User: The target is a DUF4476 domain-containing protein from Flavobacteriia.

Target sequence: MKKFLFAVVFLIGTTVTFAQDRNTAVCGTKISLTQGKDAGKIIVKLPTEVTAEDVDTYAAYYEKTFTVNFNAQNHEVTFNMITNDENSRRIIIRFLSANQIQNVIVENRVYTITDFYENFLK

Starting nanobody, numbered sequentially along the chain: QVQLQESGGGLVQPGGSLRLSCAASGFTDSIVLYRWYRQAPGEEREFVAFISRGGGYTNYADSVKGRFTISRDNGKNTLYLQMNSLKPEDTAVYFCVASMSPRDKSWGQGTQVTVSS

All structures and binding effects discussed here are computed, not measured.

The nanobody's Val32 rests against target Tyr61, and its Leu33 against target Asp56, Thr57 and Ala60. Is the CDR1 variant V32E+L33Y an improvement over the starting baseline?

Expert: No, it is predicted to be a large step backward. No reliable binding arrangement emerges. Added charge and bulk may both suit this largely nonpolar contact poorly, but their effects cannot be separated.

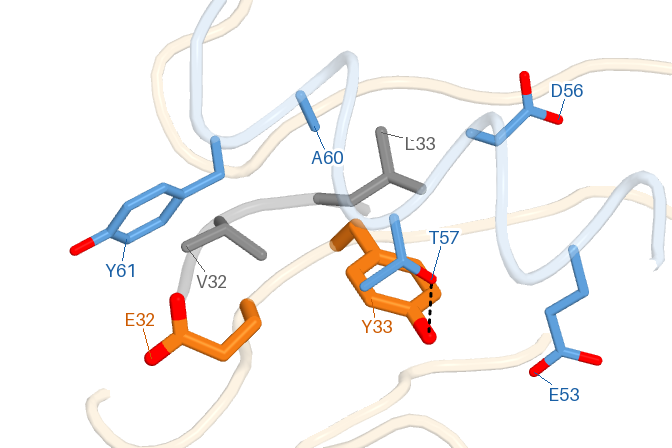
V32E+L33Y near target Glu53, Asp56, Thr57, Ala60 and Tyr61, with old side chains gray, new ones orange and target residues blue. Here and below, any dashes link polar atoms that lie close in one sampled model; the text follows the consensus of the predictions, so the two can differ.

User: Binder Arg35 hydrogen-bonds to target Thr57. Is R35A beneficial, detrimental or neutral?

Expert: Strongly detrimental in the prediction, which cannot place the nanobody with confidence. Alanine lacks arginine's reach and hydrogen-bonding groups, so it probably removes an important polar anchor.

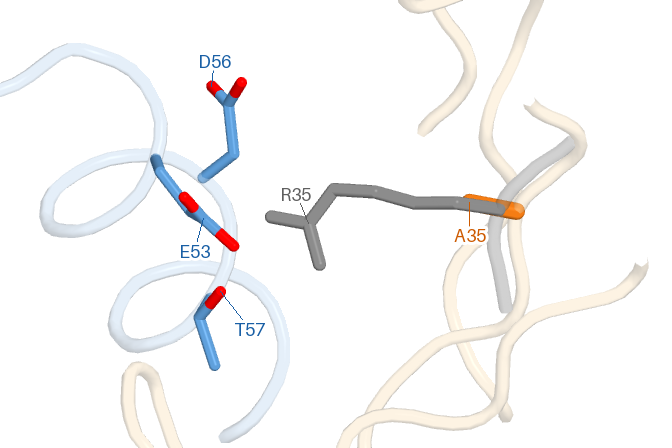
R35A overlaid on the baseline pose, with target Glu53, Asp56 and Thr57.

User: In CDR2, the backbone of Gly54 hydrogen-bonds to target Glu63. Is binding gained or reduced with G54V?

Expert: Predicted binding is sharply reduced, and the complex is uncertain. Valine branches close to the backbone and might distort the loop that holds Glu63.

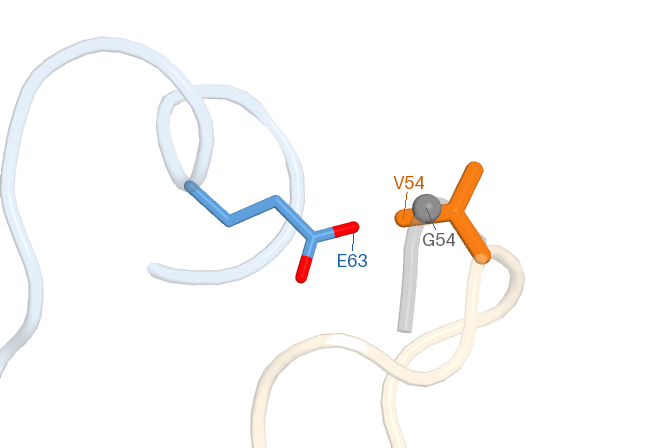
G54V beside target Glu63.

User: Binder Gly55, like Gly54, bonds to target Glu63 through its backbone. Which binds more tightly, G54N+G55D or the baseline?

Expert: The baseline, by a wide predicted margin. The variant has no dependable pose. Aspartate may repel Glu63, or the loop may change shape, though neither mutation can be blamed individually.

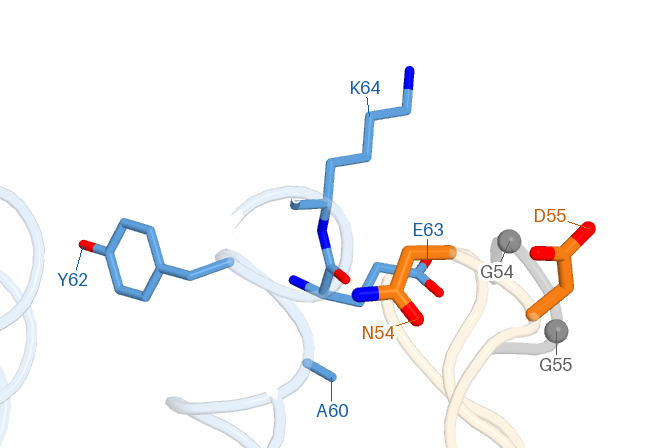
G54N+G55D overlaid on the baseline pose, with target Ala60, Tyr62, Glu63 and Lys64.

User: V32K replaces the binder valine touching target Tyr61. Is binding tightened or loosened?

Expert: Greatly loosened, by the look of the prediction, with no convincing fit. Both charged replacements so far fare badly, suggesting that the contact with the aromatic ring prefers a compact nonpolar residue.

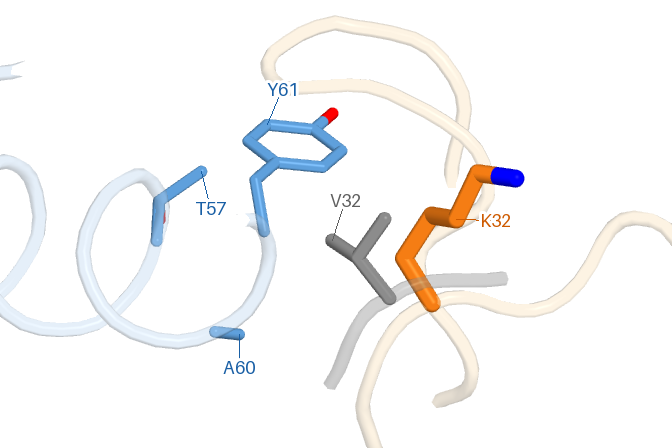
V32K near target Thr57, Ala60 and Tyr61.

User: Phe50 in CDR2 lies against target Asp56. Does F50W improve on the baseline?

Expert: No, it is a major predicted setback. The nanobody's placement becomes unclear, perhaps because tryptophan's larger ring system crowds the target helix.

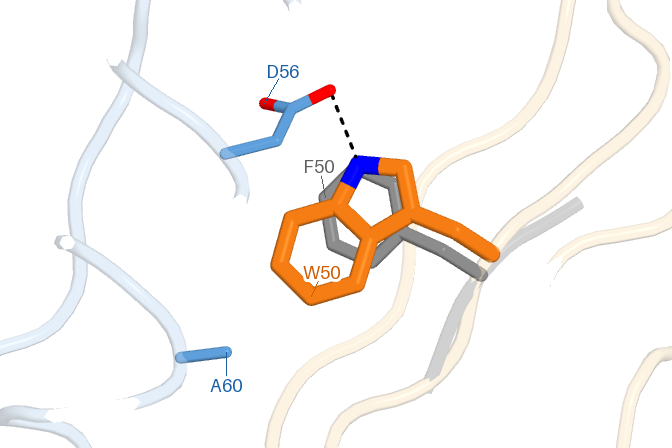
F50W near target Asp56 and Ala60.

User: Tyr57 in CDR2 hydrogen-bonds to target Asp56 and contacts it along with Ala59, Ala60, Thr67 and Val68. Ser101 in CDR3 only grazes target Thr57 and Tyr61. Which label fits Y57G+S101D: beneficial, detrimental or neutral?

Expert: Detrimental, and heavily so in the computation, which finds no trustworthy complex. Glycine strips away a broad packing surface, while aspartate adds negative charge near an acidic target face. Either could be responsible.

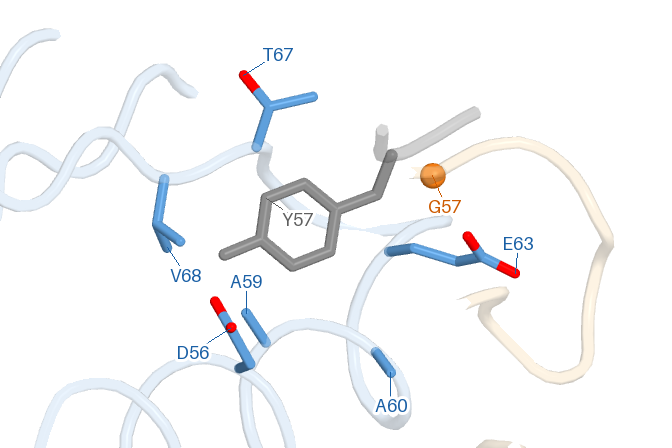
Y57G with target Asp56, Ala59, Ala60, Glu63, Thr67 and Val68.

User: Binder Leu33 sits on target Asp56, Thr57 and Ala60. Does L33P gain or reduce binding?

Expert: It is expected to reduce binding severely. No clear pose results. Proline has less reach than leucine and restricts the backbone, so it plausibly disturbs both packing and local structure.

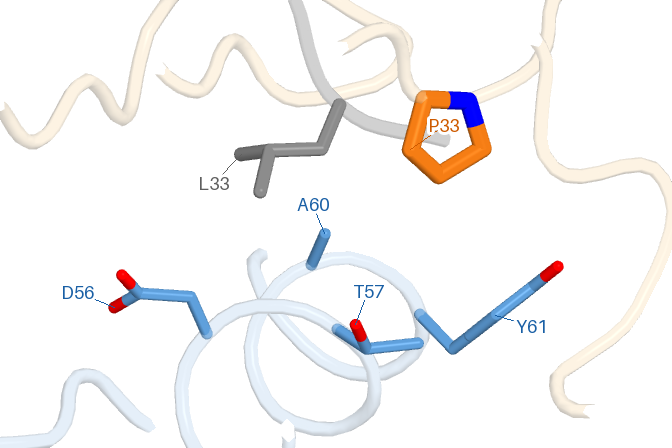
L33P near target Asp56, Thr57, Ala60 and Tyr61.

User: Pro102 in CDR3 nestles against target Asp54, Thr57 and Tyr58. Between P102Y and the baseline, which binds more tightly?

Expert: The baseline is predicted to bind far more tightly. The variant's docking is unresolved. Tyrosine may be too large here, and it gives up proline's restraint on the loop.

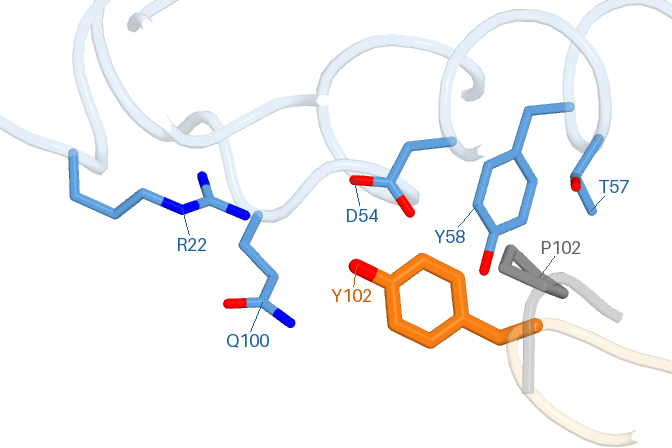
P102Y with target Arg22, Asp54, Thr57, Tyr58 and Gln100.

User: F50T+G54L changes the binder ring touching target Asp56 and the glycine bonded to target Glu63. Does binding tighten or loosen?

Expert: It loosens, according to the model. Binder Leu54 keeps the backbone bond and adds packing against target Glu63 and Lys64, but Thr50 hardly reaches target Asp56. Binder Val32 gains target Ala60, while binder Leu33, Ser52 and Tyr57 lose packing with target Asp56, Glu63 and Ala60, respectively. Losing the ring may outweigh what leucine adds, though the pair leaves that open.

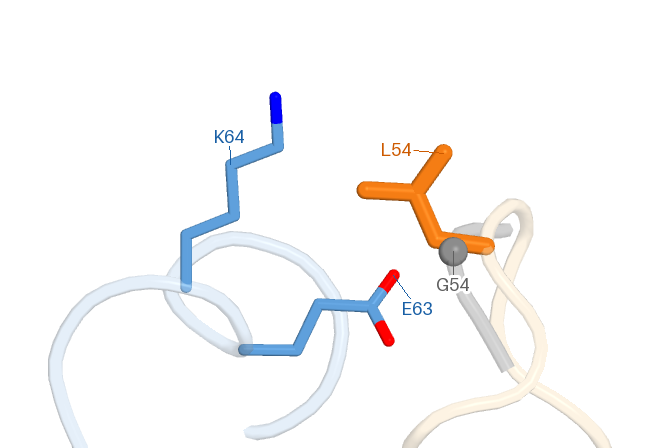
G54L beside target Glu63 and Lys64.

User: Is P102A, which trims the binder proline touching target Asp54, Thr57 and Tyr58, an improvement?

Expert: No, it is a large computed step backward, without a credible pose. With both a small and a large replacement faring poorly, proline's particular shape and rigidity probably matter.

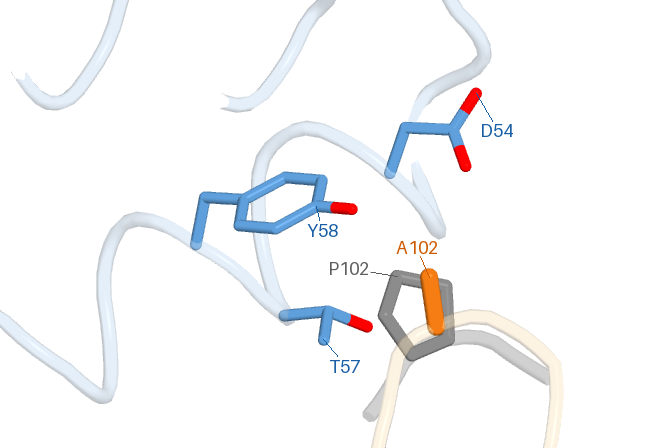
P102A near target Asp54, Thr57 and Tyr58.

User: V32L+L33I keeps the binder hydrophobic where it meets target Asp56, Thr57, Ala60 and Tyr61. Beneficial, detrimental or neutral?

Expert: Predicted to be very detrimental. Even these conservative mutations leave the binding mode uncertain, which suggests that exact shape matters at one or both positions.

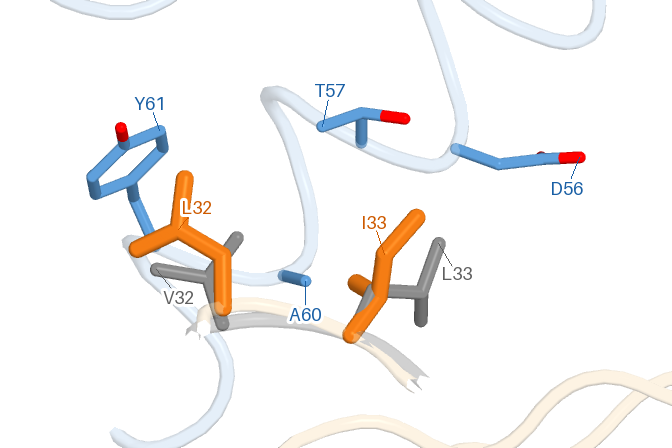
V32L+L33I overlaid on the baseline pose, with target Asp56, Thr57, Ala60 and Tyr61.

User: G54S adds a small polar side chain where the binder backbone meets target Glu63. Is binding gained or reduced?

Expert: Greatly reduced, as modelled. There is no reliable structure, so contacts cannot explain why such a modest change costs so much.

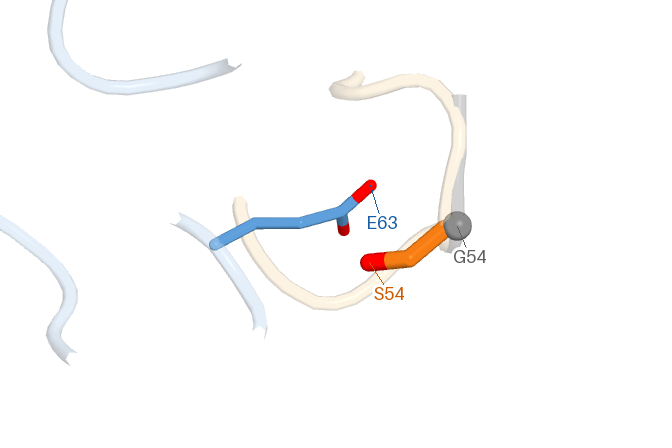
G54S overlaid on the baseline pose, beside target Glu63.

User: L33D replaces the binder leucine lying on target Asp56, Thr57 and Ala60. Is binding tightened or loosened?

Expert: Much loosened, judging by the prediction, which gives no settled arrangement. Aspartate probably sacrifices nonpolar packing while bringing a like charge close to target Asp56.

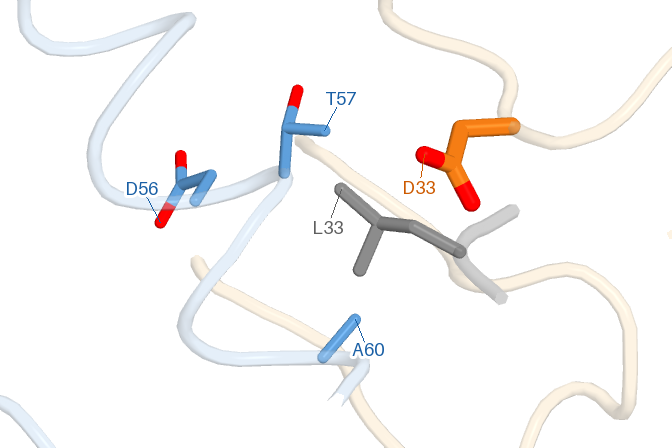
L33D near target Asp56, Thr57 and Ala60.

User: Binder Tyr57 bonds to target Asp56 and also covers Ala59, Ala60, Thr67 and Val68. Does Y57Q tighten or loosen binding?

Expert: It tightens predicted binding and becomes the baseline. Gln57 retains contact with target Ala59 and Thr67 and hydrogen-bonds to the backbone of Val68. Binder Asn59 now bonds to target Asp56, and binder Val32 and Phe50 reach target Ala60.

The binder loses Leu33's contact with target Asp56, Met100's backbone bond to target Tyr61 and Arg103's salt bridge to target Asp54. The new bond to the target strand, together with the repacking, may more than compensate.

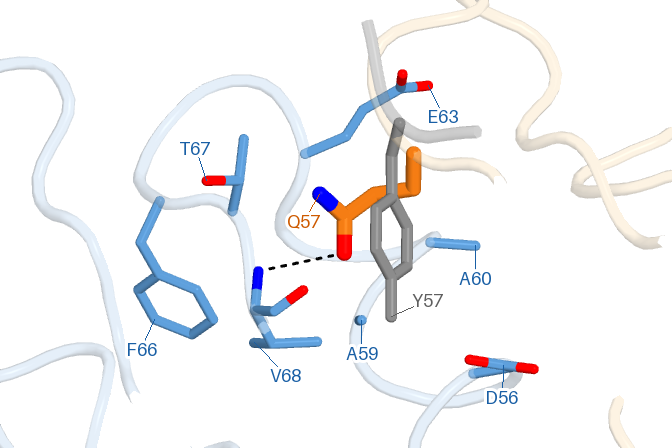
Y57Q with target Asp56, Ala59, Ala60, Glu63, Phe66, Thr67 and Val68.

User: Thr58 in CDR2 has no consistent contact with the target. Is adding T58A an improvement?

Expert: No, it is a predicted step backward. Ala58 makes no lasting contact either. Binder Arg103 regains its salt bridge, but binder Val32 and Phe50 lose target Ala60, and binder Leu33 loses target Thr57. The binder's threonine may help indirectly by supporting CDR2.

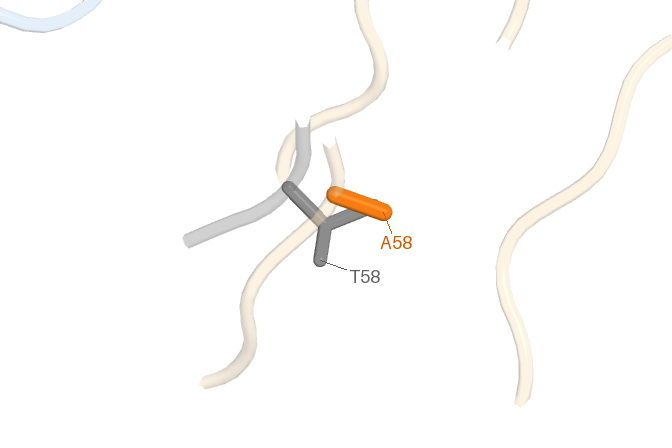
T58A, with no target residue close enough to be drawn.

User: Binder Gly54 still bonds to target Glu63 through its backbone. Is G54Y beneficial, detrimental or neutral?

Expert: Beneficial in the prediction, making G54Y+Y57Q the baseline. Tyr54 preserves the bond and lies against target Glu63 and Lys64. Binder Arg53 adds a backbone bond to Glu63, while binder Arg35 loses a salt bridge to target Glu53.

The ring probably gains by covering the nonpolar stems of the glutamate and lysine. Glycine is thus not essential here, although the earlier replacements all accompany binder Tyr57, so the background could also matter.

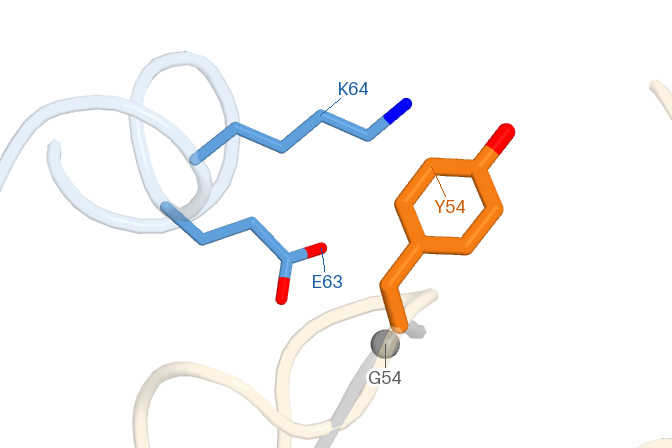
G54Y beside target Glu63 and Lys64.

User: Binder Gln57 touches target Ala59, Thr67 and Val68 and bonds to the Val68 backbone. Met100 in CDR3 just brushes target Tyr61. Is binding gained or reduced with Q57F+M100R?

Expert: Gained, as computed, and both mutations join the baseline. Phe57 gives up the hydrogen bond but spreads over target Asp56, Ala59, Ala60, Thr67 and Val68. Arg100 bonds through its backbone to target Tyr61. Binder Leu33 regains target Asp56, while Pro102 touches target Asp54 and Arg103 forms a salt bridge with it. Binder Arg35 loses its packing and hydrogen bond with target Glu53, and Phe50 loses target Ala60.

Broader aromatic packing and extra positive charge near an acidic surface could each help, so neither mutation gets sole credit.

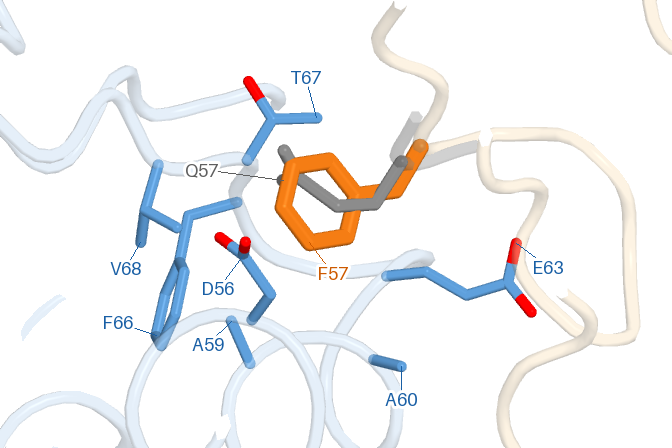
Q57F with target Asp56, Ala59, Ala60, Glu63, Phe66, Thr67 and Val68.

User: Binder Arg35 bonds to target Thr57, and binder Pro102 contacts target Glu53, Asp54, Thr57 and Tyr58. Which binds more tightly, R35A+P102Q or the baseline?

Expert: The baseline, by a large predicted margin. The variant adopts a different pose, where Ala35 has no stable contact and Gln102 meets target Arg109 and Tyr111, bonding backbone to backbone with Val110. The move probably reflects lost anchoring at the original site, consistent with the earlier single mutations at both positions.

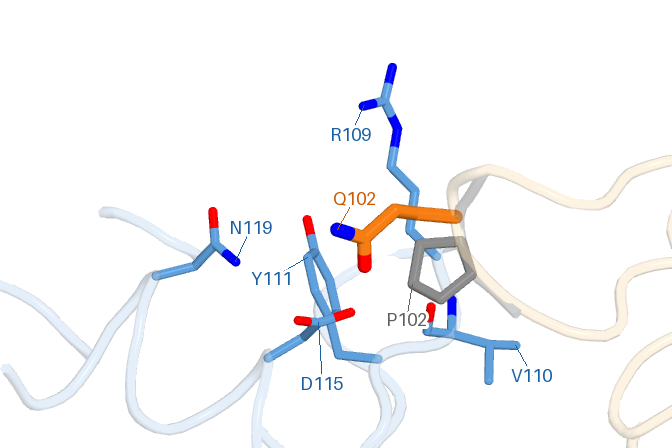
P102Q with the old binder overlaid on the new pose, near target Arg109, Val110, Tyr111, Asp115 and Asn119.

User: Which design is best overall?

Expert: The one carrying G54Y+Y57F+M100R relative to the start. It is predicted to bind far better than the starting nanobody, with a confidently modelled interface.

Its sequence is: QVQLQESGGGLVQPGGSLRLSCAASGFTDSIVLYRWYRQAPGEEREFVAFISRYGGFTNYADSVKGRFTISRDNGKNTLYLQMNSLKPEDTAVYFCVASRSPRDKSWGQGTQVTVSS

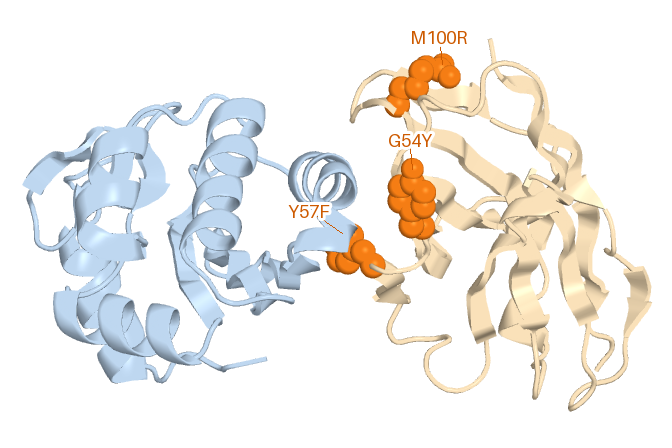
The whole final complex, with the target pale blue, the binder pale orange and side chains that differ from the start as orange spheres.

User: What does this target want from a binder?

Expert: The predictions favor close packing along its acidic helical surface from Glu53 to Lys64, extending to strand residues Thr67 and Val68.

In CDR2, they favor Ser52 and the backbone of residues 53 to 56 holding target Glu63, with tyrosine at 54 covering target Glu63 and Lys64. Binder position 57 should span helix and strand, as glutamine does, or phenylalanine when paired with Arg100. Nonpolar Val32, Leu33, Phe50 and Pro102 supply the binder's close fit. Its Arg35 bonds to target Thr57, and its Arg103 and Lys105 pair with target Asp54 and Glu53.

They disfavor charge or altered shape at binder positions 32 and 33, tryptophan at 50, valine or serine at 54 in the starting background, alanine at 35 or 58, and replacing Pro102. New acidic residues at the interface also look risky, though most appear only alongside another mutation.